User: The target is cytochrome c from Gammaproteobacteria.

Target sequence: MRLPRMMLSVVLLLSVPAVPAAETGPVGPKLTPKLKRLLTEEMRAVNQASQQIVGALVAGDHAAVAKAAQQIHDSFILEKKLTDKDKRDLEAAVPPAFLALDGAFHQMAAKLAEAARHKEDVDLQTYYFGRMIEMCQTCHSRFASDRFPAFGGKAPAVHAH

Starting binder: SLAGLIQADQQEIDALALTVYAIKEELKEVEENGGSADDKALAAELREEIAQLQRRTREVIRRDLARRAQ

In silico complex, binder last:
């Protein structure tokens, strides 16, 4: 007897992380020296692993994509290495939208790693990686415009009135 | 809202990926269990369903990317 295929009926809750225009602006100057150092370390790790993902995707190397994407997910230094005081300092320095975007980025890295472990089509893996790149650009344009002024020549939305 | 439509497309893509994986696992089991005519017919059906879901996934991806470009 064949097992019936389960059509996963998902109630799609339309929950979208929104970044209000009033909550943009450089966060780097507001960070403690420790948090700035930890963020810089995380960005370096993400950049190195992202370069590995490009090479692995064009080679069709699913295991290498999974490994590098998992490294990005596991390199969530701002979550994993903070004392209670560091967490309070972070929440005082960055808007909630920064934390939401950072969380969504690391969740997308986990989706890419899982898709690669499952040997999903390269089109899907490329799609997830493209979403990660877009999130890098969004975060940099909104919260690091002092370091990345050249995002398509577009000015970030003014967050204070 | 456009943001809501983008999130809905993202959720559909994620669900399709899990469904394709589940069917690939069923196909692997059918192919490991034997080569009866019924098993070969089922394997062919599973392969066609995977292909259909992968085509749907690409359609949703294109729609999502078009919306993000607006």
């Amino acid at each position: 007897m064949r097992l019936p295929r389960m059509m996963l009926s998902v109630v799609l809750l339309l929950s979208v992380p929104a970044v209000p225009a009033a909550e943009t602006g450089p966060v780097g100057p507001k960070l403690t020296p420790k948090l700035k150092r930890l963020l810089t370390e995380e960005m370096r790790a993400v950049n190195q692993a992202s370069q590995q993902i490009v090479g692995a995707l064009v080679a069709g190397d699913h295991a290498a994509v999974a490994k590098a994407a998992q490294q990005i997910h596991d390199s969530f230094i701002l979550e994993k290495k903070l004392t209670d005081k560091d967490k309070r300092d972070l929440e005082a320095a960055v808007p909630p939208a920064f934390l939401a975007l950072d969380g969504a980025f690391h969740q997308m890295a986990a989706k890419l790693a899982e898709a690669a472990r499952h040997k999903e089509d390269v089109d899907l893996q490329t799609y997830y990686f493209g979403r990660m790149i877009e999130m890098c650009q969004t975060c940099h344009s909104r919260f690091a415009s002092d370091r990345f002024p050249a995002f398509g020549g577009k000015a970030p939305a003014v967050h204070a009135h | 809202s456009l943001a809501g439509l983008i999130q809905a497309d993202q959720q559909e893509i994620d669900a399709l990926a899990l469904t394709v994986y589940a069917i690939k696992e069923e196909l692997k089991e059918v192919e490991e269990n034997g080569g009866s005519a019924d098993d070969k017919a089922l394997a062919a059906e599973l392969r066609e369903e995977i292909a259909q879901l992968q085509r749907r996934t690409r359609e949703v991806i294109r729609r999502d990317l078009a919306r993000r470009a607006q």

Model: All structures here are predicted, and each binding outcome is computed from the modelled interface rather than measured.

User: What happens on changing the binder's isoleucine 13 to tryptophan?

Model: Ile13, in the first helix, rests against the target's Tyr127. The predicted effect is strongly negative. No reliable binding arrangement emerges, perhaps because the bulky indole cannot fit there.

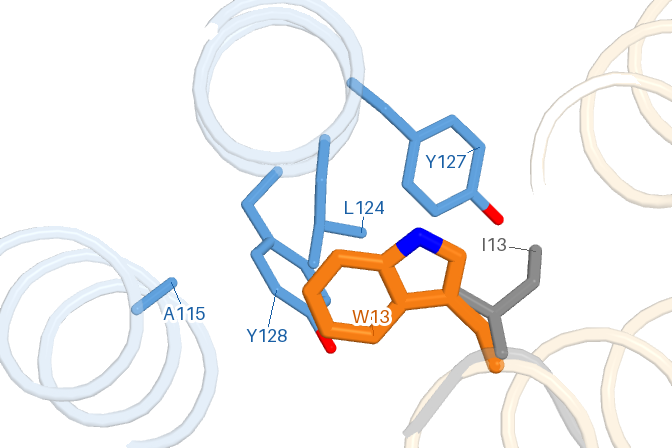
Isoleucine 13 to tryptophan, overlaid on the earlier pose near target Tyr127, with the old side chain gray, the new one orange and target residues blue. These views use one predicted model apiece and draw its polar contacts as dashes; only those that persist from model to model count as bonds in the text.

User: What about lysine 24 to histidine with glutamate 26 to arginine?

Model: Lys24 hydrogen-bonds to the backbone of target Lys119, while Glu26 has no lasting contact. The modelled interface deteriorates sharply, leaving the binder's placement uncertain. Histidine may lack lysine's reach, but either substitution could be responsible.

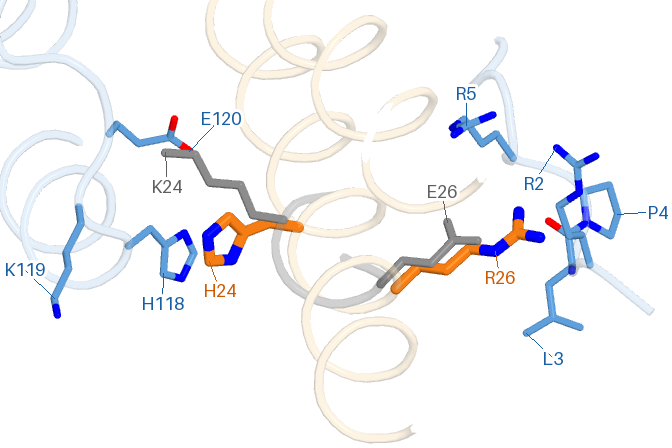
Lysine 24 to histidine and glutamate 26 to arginine, overlaid on the earlier pose near target Lys119.

User: And glutamine 10 to isoleucine with glutamine 54 to tyrosine?

Model: Gln10 touches and hydrogen-bonds to target Tyr127; Gln54, in the second helix, does likewise with target Asp121. The pair is expected to hurt badly, and no dependable pose forms. Replacing two flexible amides with more hydrophobic groups may disrupt polar pairing.

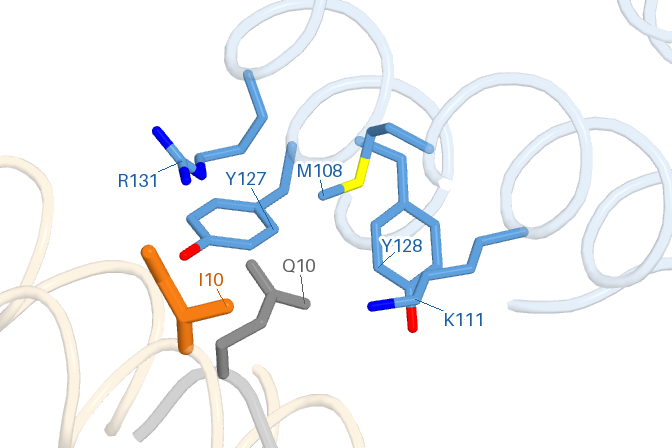
Glutamine 10 to isoleucine near target Tyr127 and Arg131.

User: How does glutamate 45 to tyrosine with arginine 68 to glutamine fare?

Model: Glu45 lies outside the interface. Arg68 forms a salt bridge with target Glu134 and lies against target Arg131 despite their like charges. The modelled interaction gets weaker. Tyr45 stays uninvolved, Gln68 only grazes those partners, and the binder's Gln10 switches its hydrogen bond from Tyr127 to Arg131. The lost salt bridge is a plausible cause, though not isolated.

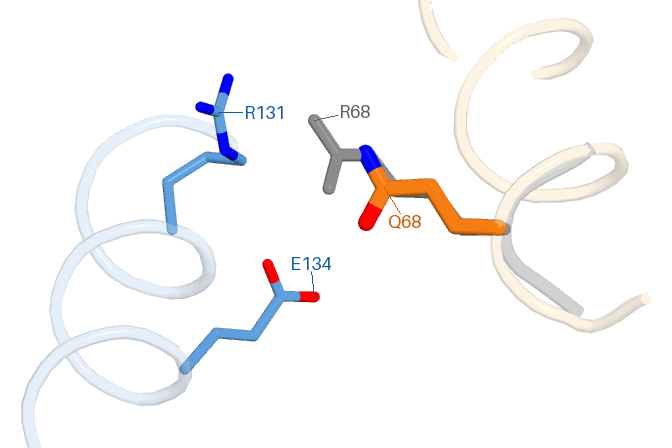
Arginine 68 to glutamine near target Arg131 and Glu134, with the old binder overlaid on the new pose.

User: What of aspartate 14 to glutamate?

Model: Asp14 nestles against target Lys111 in a salt bridge and hydrogen-bonds to target Tyr128. This is predicted to destabilize the complex severely, with no trustworthy pose. The charge is unchanged, so the extra carbon probably misplaces the carboxylate.

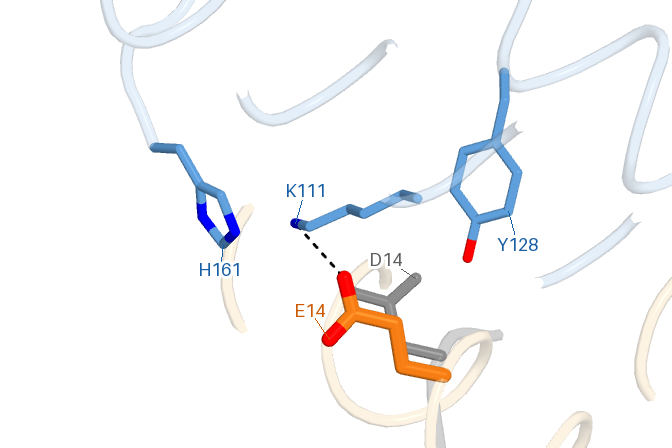
Aspartate 14 to glutamate near target Lys111 and Tyr128.

User: And alanine 8 to methionine?

Model: Ala8 has no persistent target contact. The predicted effect is about neutral. Met8 makes none either, which likely explains the tolerance, and it is not kept.

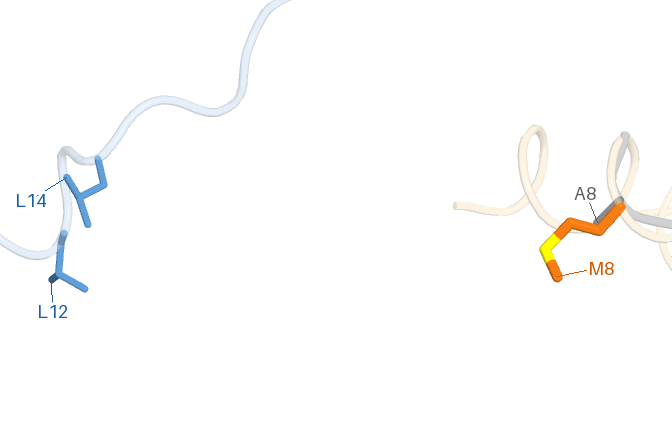
Alanine 8 to methionine, shown with target Leu12 and Leu14.

User: What about alanine 8 to valine with aspartate 14 to asparagine?

Model: Ala8 is uninvolved, whereas Asp14 links target Lys111 and Tyr128. The modelled interface deteriorates. Val8 gains no contact. Asn14 keeps the packing and hydrogen bond but cannot form the salt bridge, and the binder's Gln10 loses its bond to Tyr127. The missing charge is the likelier cause, though valine may contribute.

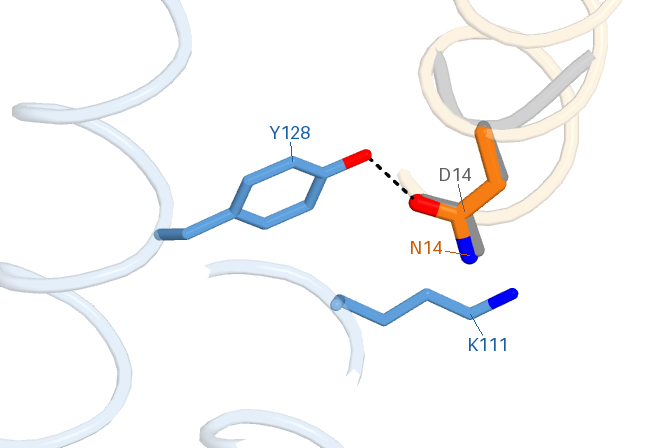
Aspartate 14 to asparagine beside target Lys111 and Tyr128.

User: Next, isoleucine 13 to valine with arginine 68 to tryptophan?

Model: Ile13 touches target Tyr127, and Arg68 meets target Arg131 and Glu134. The predicted effect is heavily negative, and the binder finds no convincing position. Valine offers less packing surface and tryptophan has no charge; either could matter.

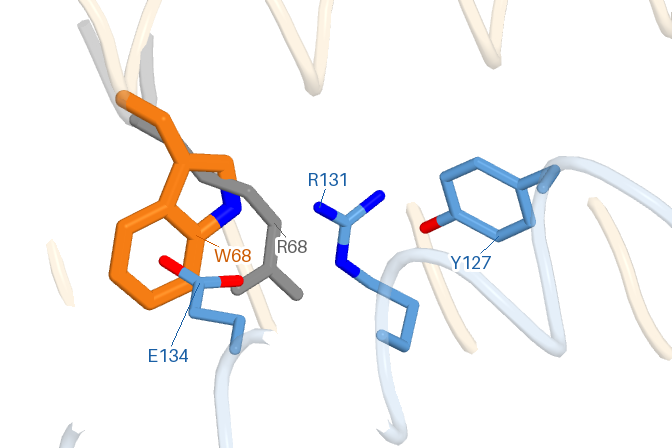
Arginine 68 to tryptophan, overlaid on the earlier pose near target Arg131 and Glu134.

User: How about aspartate 14 to glutamine?

Model: Asp14 pairs with target Lys111 and Tyr128. This substitution is expected to hurt. Gln14 still touches Lys111 but makes neither polar link, and the binder's Gln10 again loses its Tyr127 bond. Both short length and negative charge seem to matter, although the contacts don't explain why glutamate fares worse than glutamine.

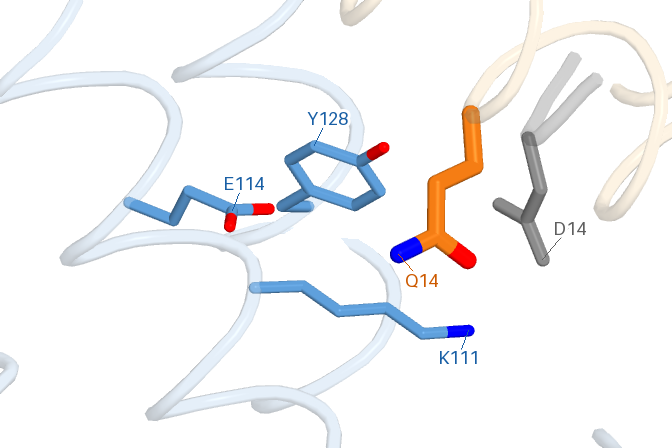
Aspartate 14 to glutamine near target Lys111 and Tyr128.

User: And aspartate 14 to phenylalanine with aspartate 64 to valine?

Model: Asp14 holds target Lys111 and Tyr128, while Asp64 contacts and hydrogen-bonds to target Tyr127. The modelled interaction gets far weaker, with no credible pose. Neither new side chain can replace those polar links, a likely shared cause.

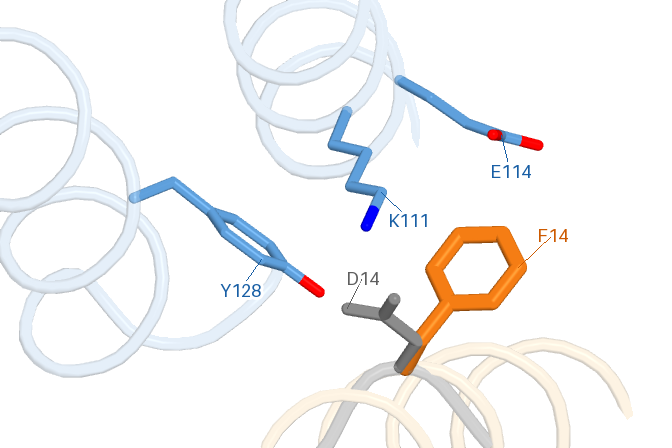
Aspartate 14 to phenylalanine, overlaid on the earlier pose near target Lys111 and Tyr128.

User: What does glycine 4 to serine with isoleucine 13 to methionine do?

Model: Gly4 has no regular partner; Ile13 leans on target Tyr127. The pair is predicted to destabilize the complex. Ser4 remains uninvolved, and Met13 touches target Leu124 as well as Tyr127, while the binder's Gln54 lets go of Asp121. Flexible methionine may fit less snugly, but the contacts leave the cause open.

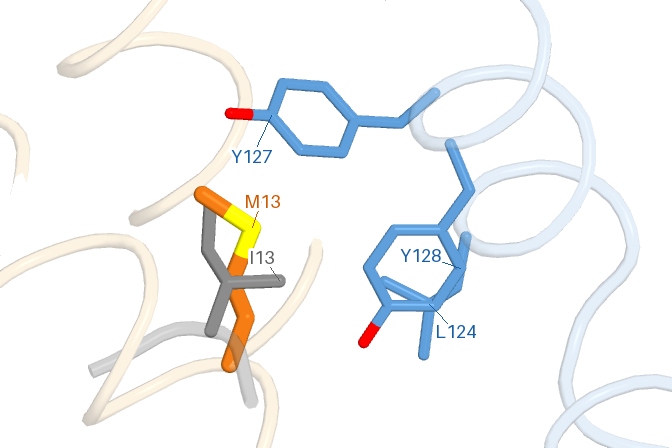
Isoleucine 13 to methionine beside target Leu124 and Tyr127.

User: What about glutamine 10 to serine with aspartate 64 to asparagine?

Model: Both original residues touch and hydrogen-bond to target Tyr127. The modelled interface improves, making this variant the best design so far, and both substitutions carry forward. Both hydrogen bonds survive, Asn64 still lies against Tyr127, and Ser10 now touches target His161. Smaller serine may make room for the target's tail, though neither substitution can be credited alone.

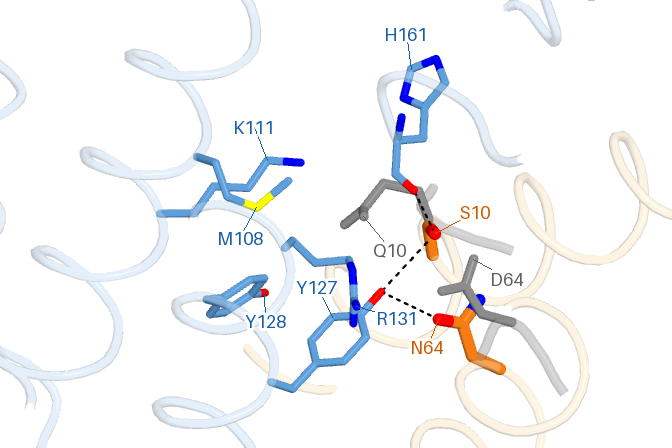
Glutamine 10 to serine and aspartate 64 to asparagine near target Tyr127 and His161.

User: On that design, what does alanine 17 to tyrosine do?

Model: Ala17 just brushes target Glu120, Leu124 and Tyr128. The predicted effect is strongly negative. Tyr17 contacts target Glu114, Ala115, Glu120 and Leu124 and hydrogen-bonds to His118. The binder's Lys24 trades Lys119 for a salt bridge with Glu120, and its Gln54 leaves Asp121. Despite the added contacts, the ring may crowd a tight space.

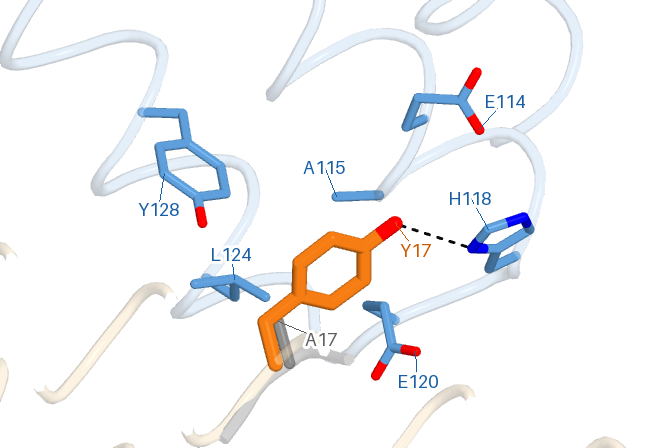
Alanine 17 to tyrosine among target Glu114, His118, Glu120 and Leu124.

User: And serine 10 to aspartate with arginine 58 to lysine?

Model: Ser10 bonds to target Tyr127 and touches His161; Arg58 forms a salt bridge with target Asp121 and touches Asp123. The modelled interaction gets much weaker. Asp10 keeps the bond and gains a salt bridge to target Arg131, and Lys58 retains its bridge, but the His161 and Asp123 contacts vanish. The binder shifts, its Lys24 moving to Glu120 and its Gln54 leaving Asp121. The new charge pair may not compensate for lost packing.

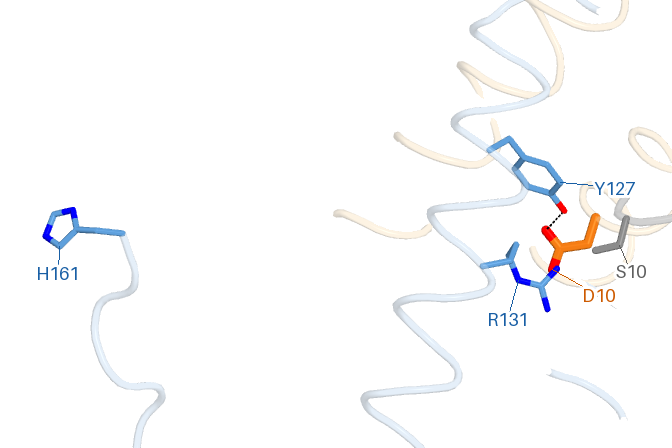
Serine 10 to aspartate near target Tyr127, Arg131 and His161.

User: How does leucine 65 to tyrosine with arginine 68 to phenylalanine fare?

Model: Leu65 sits against target Tyr127, and Arg68 engages target Arg131 and Glu134. Together they are expected to hurt greatly. Tyr65 still meets Tyr127, but Phe68 touches only target His159, and the binder's Ser10 and Asn64 lose their Tyr127 bonds. Two rings may disturb that network while sacrificing the salt bridge.

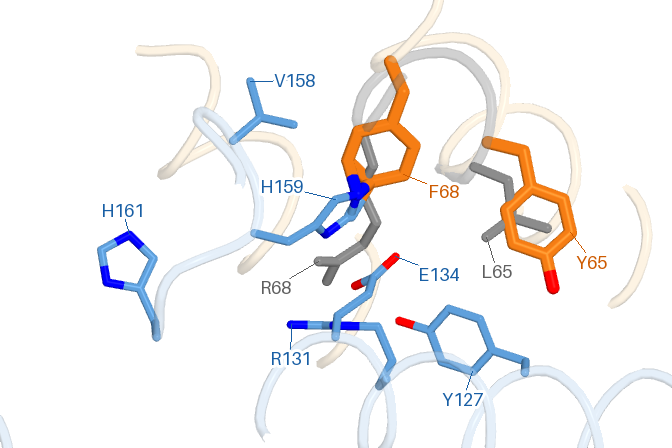
Leucine 65 to tyrosine and arginine 68 to phenylalanine near target Tyr127, Glu134 and His159.

User: What about glutamate 25 to aspartate?

Model: Glu25, in the first helix, has no consistent target contact. The substitution is predicted to stabilize the complex relative to the best design so far, and is kept. Asp25 only skims target His118, but the binder's Tyr21 gains contacts with target Glu114 and Ala115, including a hydrogen bond to the Ala115 backbone. The binder's Lys24 and Gln54 release Lys119 and Asp121, so those links appear dispensable. The benefit is probably indirect, through better seating of Tyr21.

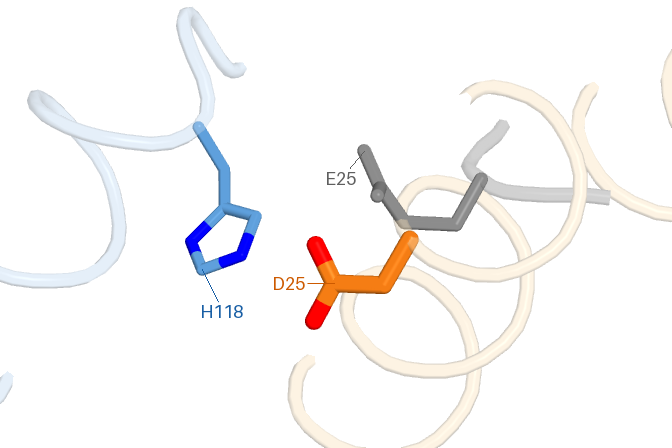
Glutamate 25 to aspartate near target His118.

User: Which design is best overall, and what does this target want?

Model: The best carries Ser10, Asp25 and Asn64, and its predicted interaction is far stronger than the starting design's.

Final binder: SLAGLIQADSQEIDALALTVYAIKDELKEVEENGGSADDKALAAELREEIAQLQRRTREVIRRNLARRAQ

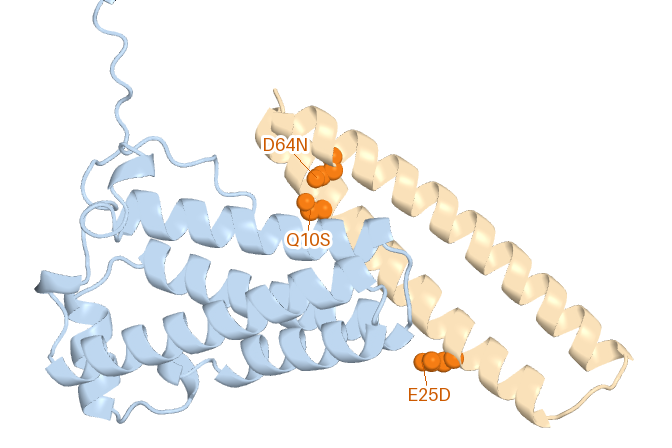
The final complex, with the target pale blue, the binder pale orange and changed side chains as orange spheres.

The predictions favor surrounding target Tyr127 with aliphatic side chains, the binder's Ile13 and Ile61, and a small hydrogen-bonding residue, Ser10, which also meets target His161. Binder Asn64 arrives with Ser10 but has no steady contact in the final model.

They also favor a short acid at binder position 14 for target Lys111 and Tyr128, and arginines at 58 and 68 for target Asp121 and Glu134, although the arginines are only varied alongside other substitutions. The binder's aromatic Tyr21 covers target Glu114, Ala115 and His118, apparently aided by a short Asp25, while its long, polar Lys24 and Gln54 reach target Glu120.

The predictions argue against bulky rings at binder positions 13 and 17, lengthening or neutralizing Asp14, and giving up the charge at 68.